Mutating a minibinder against a BrnT family toxin

The target is a BrnT family toxin from Coriobacteriia: MRILWDKDKARVNEEKRGVTFEEAAEVLAGSCIAFASNANGEKRFRAVARIRGEYLTVIYADRHGTRRIISARHSSPKERQMYERYNDQRA

The starting binder is: QKVELKFEVPEPNGKILTFTAETLKENSPKAKKVIERFEKEPSVPLSDEEYDVIVDVIYDLLQ

Co-folded model of the target and the binder:
């Protein structure tokens, strides 16, 4: 799996939100819950995971087997609740 | 031409829930406003803010 991102977007995202795209890539490489969308053929994914005690949300696109990170942030309460709902099925 | 907008959400039981433009408009004035903007200007992609409005509505519907 190849993961790419725009260096300027990564810098701005880290400055504004305190999340690096390296951390976002960790989310995508691990176990996460992902929502898919299709808007006139533009496919995006919103992945939620818990990493080192933090809940992170990563928005990415998938093009030709390559994932491009668009943004990353700490998850909202609703996103955390959704992740935990899904995790209740682990046991 | 009609625009296509749908969201797919996995459930823990393995089923996929699908939310279409019509469903989202019926359930949220905020979603309706975003979707109507996209329908008028489909060459302009959903912005991050517009996307977040739609996803937030979906999360509320799943609660």
């Amino acid at each position: 799996m190849r993961i790419l991102w725009d260096k300027d977007k990564a810098r701005v995202n880290e400055e504004k939100r305190g999340v690096t795209f390296e951390e976002a890539a960790e989310v995508l490489a691990g176990s996460c819950i992902a929502f898919a969308s299709n808007a006139n053929g533009e496919k995006r994914f919103r992945a939620v995971a818990r990493i080192r005690g933090e809940y992170l949300t990563v928005i990415y696109a998938d093009r030709h087997g390559t994932r491009r990170i668009i943004s990353a942030r700490h998850s909202s309460p609703k996103e955390r609740q959704m992740y935990e709902r899904y995790n209740d099925q682990r046991a | 031409q009609k625009v296509e907008l749908k969201f797919e959400v996995p459930e823990p039981n393995g089923k996929i829930l699908t939310f279409t433009a019509e469903t989202l408009k019926e359930n949220s004035p905020k979603a309706k406003k975003v979707i109507e903007r996209f329908e008028k200007e489909p060459s302009v992609p959903l912005s991050d803010e517009e996307y977040d409005v739609i996803v937030d509505v979906i999360y509320d519907l799943l609660q």

All structures and binding changes here are computed predictions, not measurements.

Round 1 is P10→I, in the binder's first strand, where proline only grazes target I33, A34 and Y86. By the model's reckoning, the variant binds far more strongly, and it becomes the baseline. I10 makes a backbone hydrogen bond with target A34 and packs against A34 and F45. Isoleucine has the backbone NH that proline lacks, which probably lets the strands pair further.

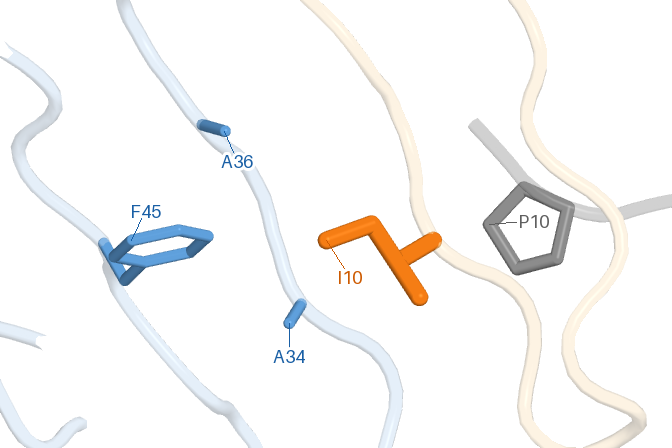
P10→I, with the old side chain in gray, the new one in orange and target A34, A36 and F45 in blue. Each close-up shows one of several predicted models, with close polar atoms joined by dashes; only those that persist from model to model count as bonds in the text.

Round 2 is E8→K. Binder E8 pairs its backbone with target A36 and forms a salt bridge with target K43. Predicted affinity shows a steep decline, so E8 stays. The model cannot place the variant confidently, but trading attraction to K43 for repulsion is a likely cause.

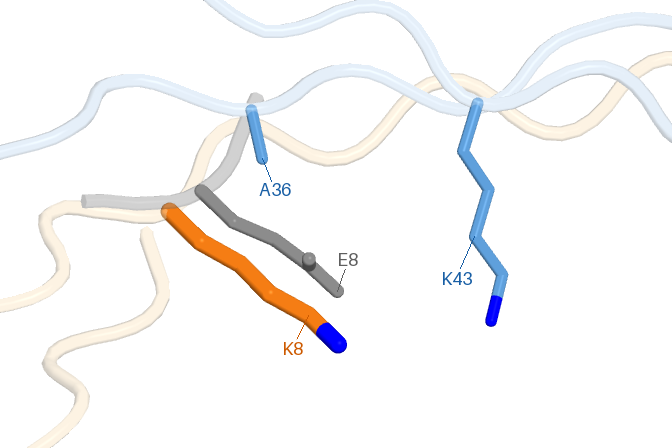
E8→K beside target A36 and K43.

Round 3 is E4→D/V9→M/L17→V. Loop residue E4 hydrogen bonds to target N40, V9 rests on target I33 and F35, and L17, in the second strand, brushes target Y86. This variant is a drop, predicted to bind worse. D4 bonds to target N38 instead, and M9 also reaches target M82 and Y86. Binder K6 loses its backbone pairing and E11 its hydrogen bond, so the longer methionine may be displacing the strand, though it is not tested alone.

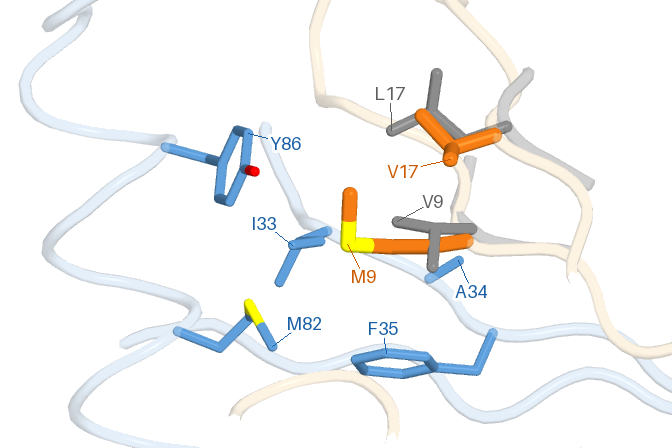
V9→M/L17→V with target I33, F35, M82 and Y86.

Round 4 is L46→H/D48→Y/D56→Q. Loop residue L46 has a backbone hydrogen bond to target R46. In the binder's third helix, D48 forms salt bridges with target R46 and R73, and D56 with target K78. Introducing these mutations sharply decreases predicted affinity, and they are discarded. No reliable structure emerges, but removing acids that face a basic patch plausibly contributes.

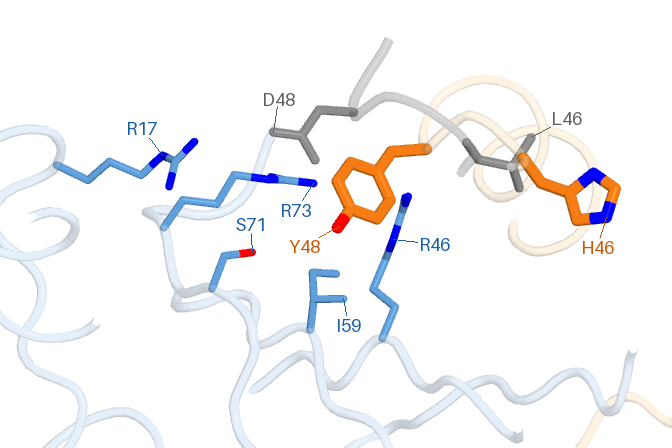
L46→H/D48→Y near target R17, R46 and R73.

Round 5 is I10→W, replacing the isoleucine that lies against target A34 and F45. The model rates the variant a weaker binder, so I10 remains. W10 keeps those contacts, but binder L46 loses its bond to target R46, and binder Y51 leaves target E79. Accommodating the bulky ring may shift the whole binder.

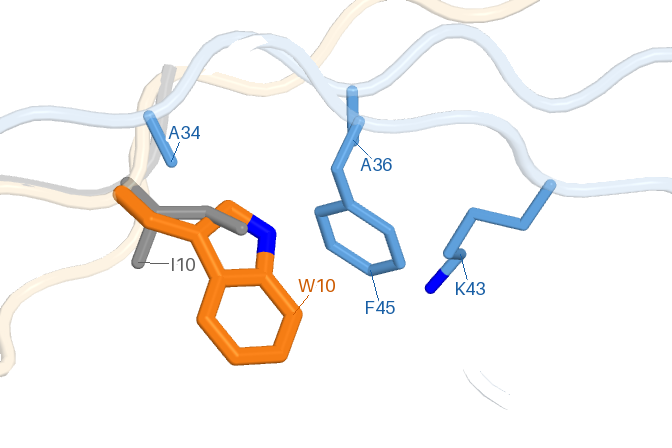
I10→W with target A34, A36, K43 and F45.

Round 6 is E11→Y. This first-strand glutamate packs against target Y86 and hydrogen bonds to it. The affinity prediction is a large decline, and the baseline stands. Y11 still touches Y86 but loses the hydrogen bond, and binder D48 loses its salt bridge with target R73. A carboxylate probably suits the Y86 hydroxyl better than another ring does.

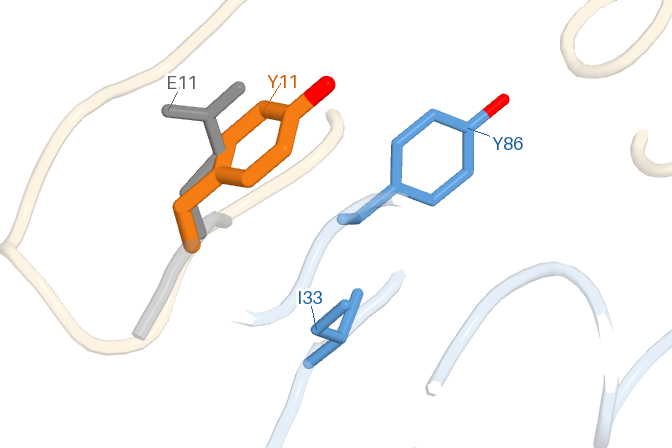
E11→Y beside target I33 and Y86.

Round 7 is K6→T/V55→L/D56→Y. K6 pairs with the backbone of target N38, V55 in the third helix contacts target F35, K78 and M82, and D56 forms a salt bridge with K78. This one is a keeper, predicted to bind better, and becomes the baseline. T6 retains the pairing, L55 meets target F35 and E79, and Y56 lies against K78, so that salt bridge appears dispensable. Threonine's strand preference or the larger helix side chains could help, but their effects cannot be separated.

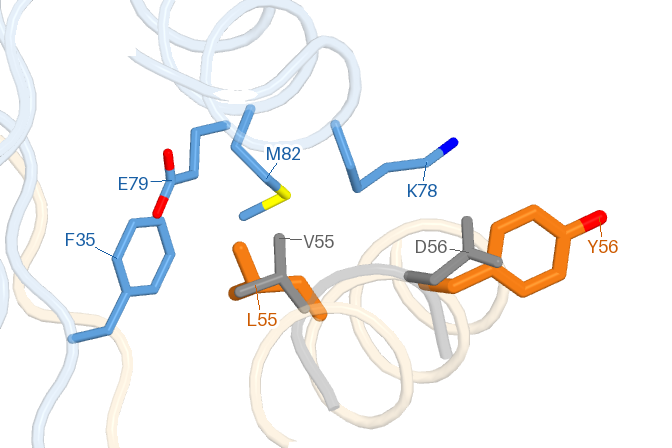
V55→L/D56→Y with target F35, K78, E79 and M82.

Round 8 is I58→K, at a third-helix position that hardly reaches target M82. Introducing lysine greatly decreases modelled affinity, so I58 is retained. There is no dependable complex to inspect. The isoleucine may support the binder's own core, where a charge would be costly.

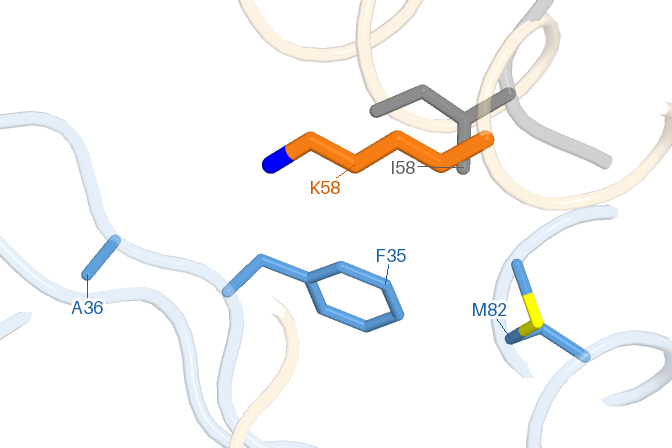
I58→K with target F35, A36 and M82.

Round 9 is E4→N/V9→A/I10→L. E4 bonds to target N40, V9 touches target I33, F35 and M82, and I10 sits on target A34 and F45. By the model's estimate, the variant is a far weaker binder, and it is set aside. Its placement is uncertain, though losing two beta-branched residues could weaken both the strand and its packing.

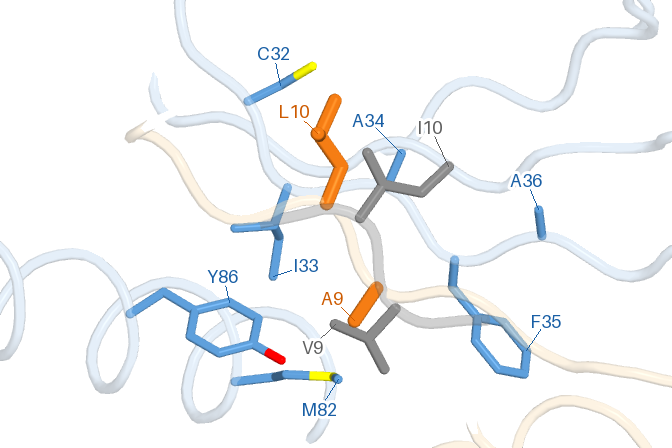
V9→A/I10→L with target I33, A34, F35 and M82.

Round 10 is F7→S, removing a first-strand ring that rests on target S37. Computed affinity falls far below the baseline, so F7 stays. The model settles on no clear binding mode. Serine probably leaves a gap at the interface or within the binder itself.

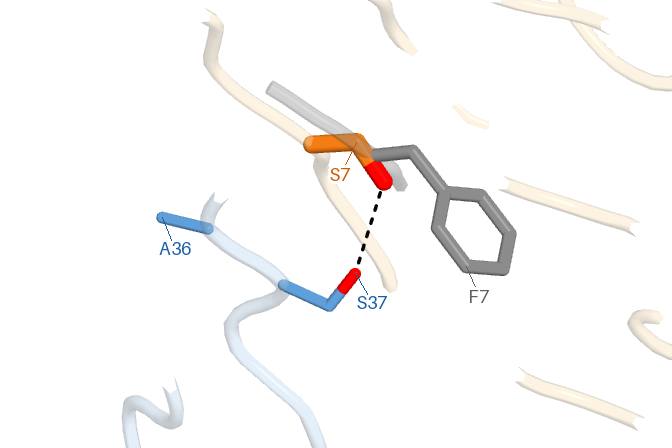
F7→S beside target A36 and S37.

Round 11 is L5→I, where the strand contacts target A39. The variant is predicted to bind better and is kept as the baseline. I5 still touches A39, while binder L55 gains target K78 and M82. The local contacts do not explain the gain, although beta branching may steady the strand.

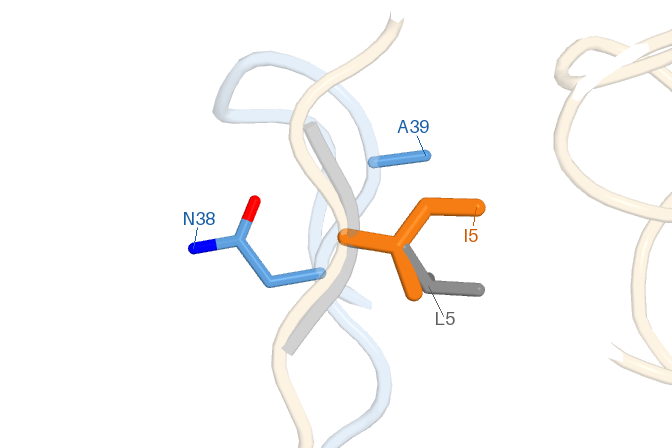
L5→I beside target N38 and A39.

Round 12 is E4→D alone, at the residue that hydrogen bonds to target N40. Introducing it leaves predicted affinity about the same, and E4 is retained. D4 makes the same backbone-mediated bonds, so side-chain length seems to matter little. This suggests that the other mutations drove the decline in round 3.

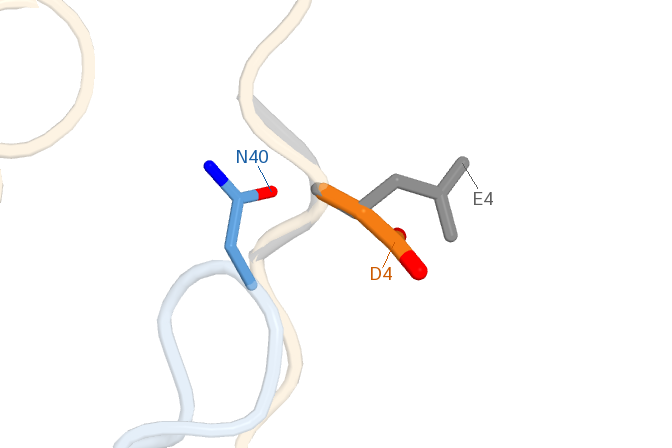
E4→D beside target N40.

Round 13 is T6→S, at the position paired with target N38. The model judges the variant about as good a binder as the baseline, which keeps T6. S6 preserves the backbone pairing, so threonine's methyl group apparently adds little.

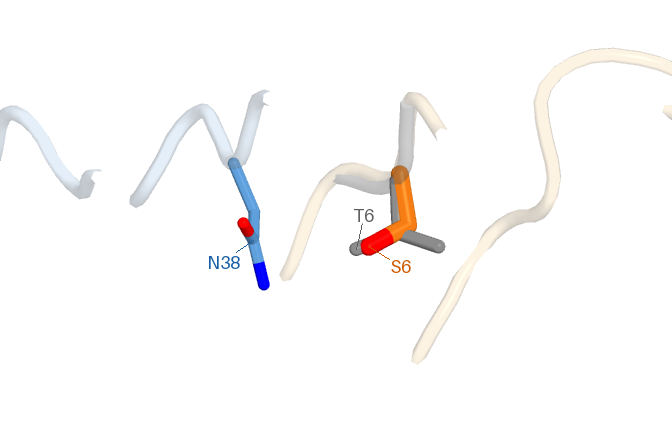
T6→S beside target N38.

Round 14 is E11→F/F38→K/Y56→D. E11 bonds to target Y86, F38 in the second helix touches target A39, and Y56 lies on target K78. Expected affinity shows a large decline, and none is kept. F11 packs against target I33 and Y86 without the hydrogen bond, K38 has no stable target contact, and binder E4 lets go of target N40. D56 regains its salt bridge, which apparently cannot offset those losses.

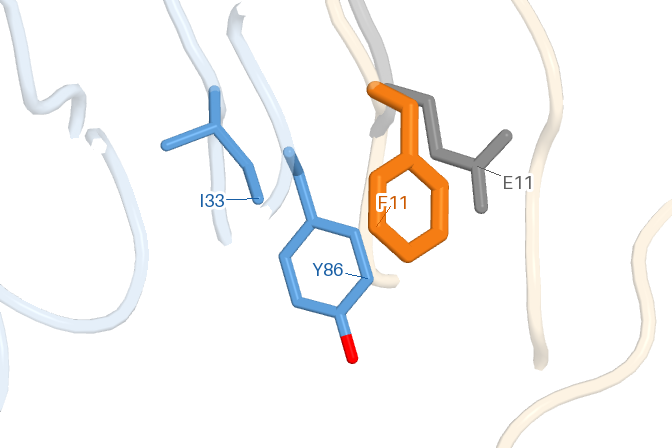
E11→F with target I33 and Y86.

Round 15 is I10→M/D52→L/L55→S. I10 contacts target A34 and F45, D52 in the third helix hydrogen bonds to target S76, and L55 sits among target F35, K78, E79 and M82. The variant is dropped, with far worse predicted binding. M10 loses F45, L52 trades S76 for K78 and E79, and S55 gives up those two while gaining a backbone hydrogen bond to target Y86. Binder E11 also leaves Y86, suggesting a broadly disturbed fit.

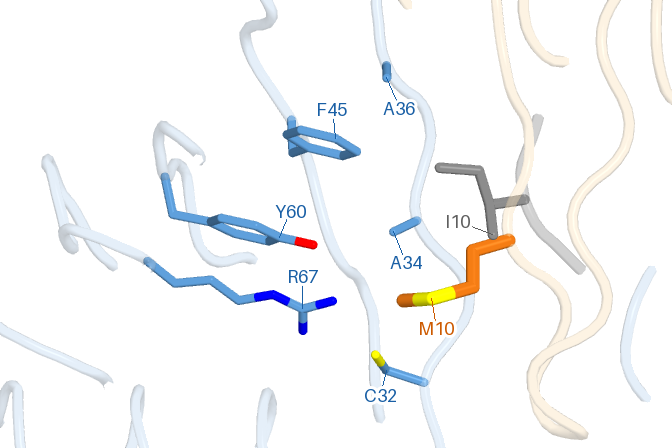
I10→M with target C32, A34, A36 and F45.

Round 16 is V3→Y/T6→Q/Q63→D. Loop residue V3 touches target N40, T6 pairs with target N38, and the terminal Q63 skims target R85. Introducing the three greatly decreases predicted affinity, so the baseline holds. Y3 has no steady target contact, Q6 keeps the pairing, and D63 gains a salt bridge with R85. Lost packing on N40 may matter, but the contacts do not explain so large a fall.

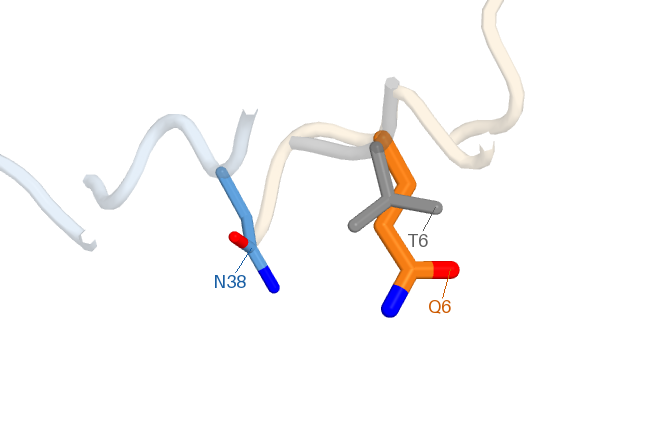
T6→Q beside target N38.

Round 17 is V9→N/L55→I/Y59→T. V9 and L55 both contact target F35 and M82, among others, while Y59 covers target K78, Q81 and M82. The model reckons this a far weaker binder, and it is not carried forward. No trustworthy structure results, but all three mutations surround M82, so poorer hydrophobic packing there is a reasonable guess.

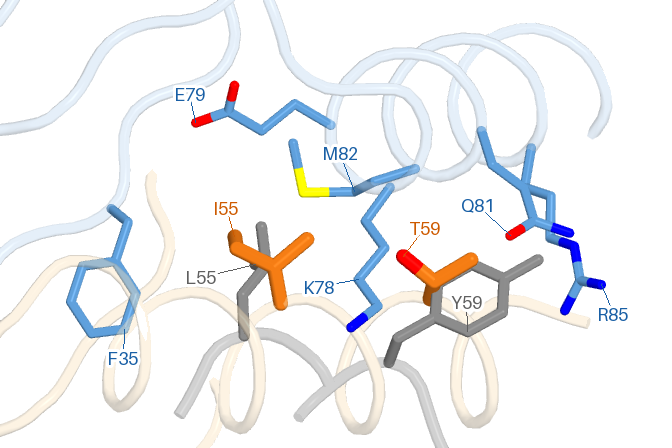
L55→I/Y59→T with target F35, K78, Q81 and M82.

Round 18 is F7→W/I10→L/E11→L. F7 rests on target S37, I10 on target A34 and F45, and E11 bonds to target Y86. The affinity prediction is a steep decline, leaving the baseline in place. W7 keeps S37, L10 loses F45, and L11 touches target I33 and Y86 without a hydrogen bond. These losses echo earlier rounds and probably contribute, though no single mutation can be blamed.

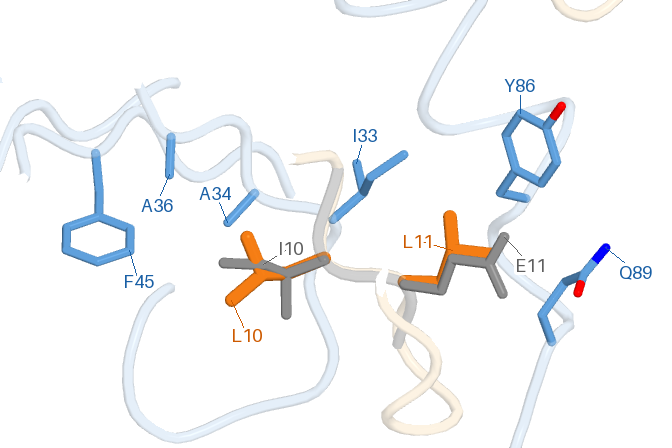
I10→L/E11→L with target I33, A34, F45 and Y86.

The best design overall, predicted to bind far better than the start, carries L5→I/K6→T/P10→I/V55→L/D56→Y: QKVEITFEVIEPNGKILTFTAETLKENSPKAKKVIERFEKEPSVPLSDEEYDVILYVIYDLLQ

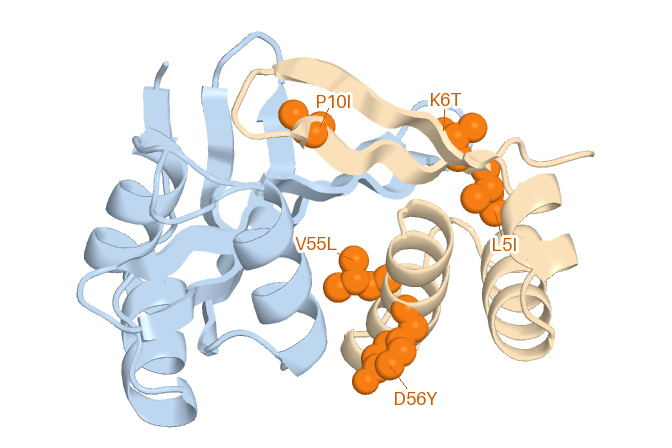
The final complex, with the target in pale blue, the binder in pale orange and the side chains that differ from the start as orange spheres.

Against this target, the predictions favor a binder strand whose backbone pairs with target N40, N38, A36 and A34 through positions 4, 6, 8 and 10. Along it they prefer isoleucine at 5 and 10, phenylalanine at 7 and probably valine at 9, with glutamates at 8 and 11 for target K43 and Y86. Positions 4 and 6 tolerate conservative swaps.

On the binder's third helix, where the evidence comes mostly from combined mutations, the favored pattern is an acid at 48 for target R46 and R73, aspartate at 52 for target S76, and leucine at 55 with tyrosines at 56 and 59 over the surface around target F35, K78 and M82. The predictions argue against proline or tryptophan at 10, lysine at 8 or 58, serine at 7, and aromatic or greasy replacements at 11.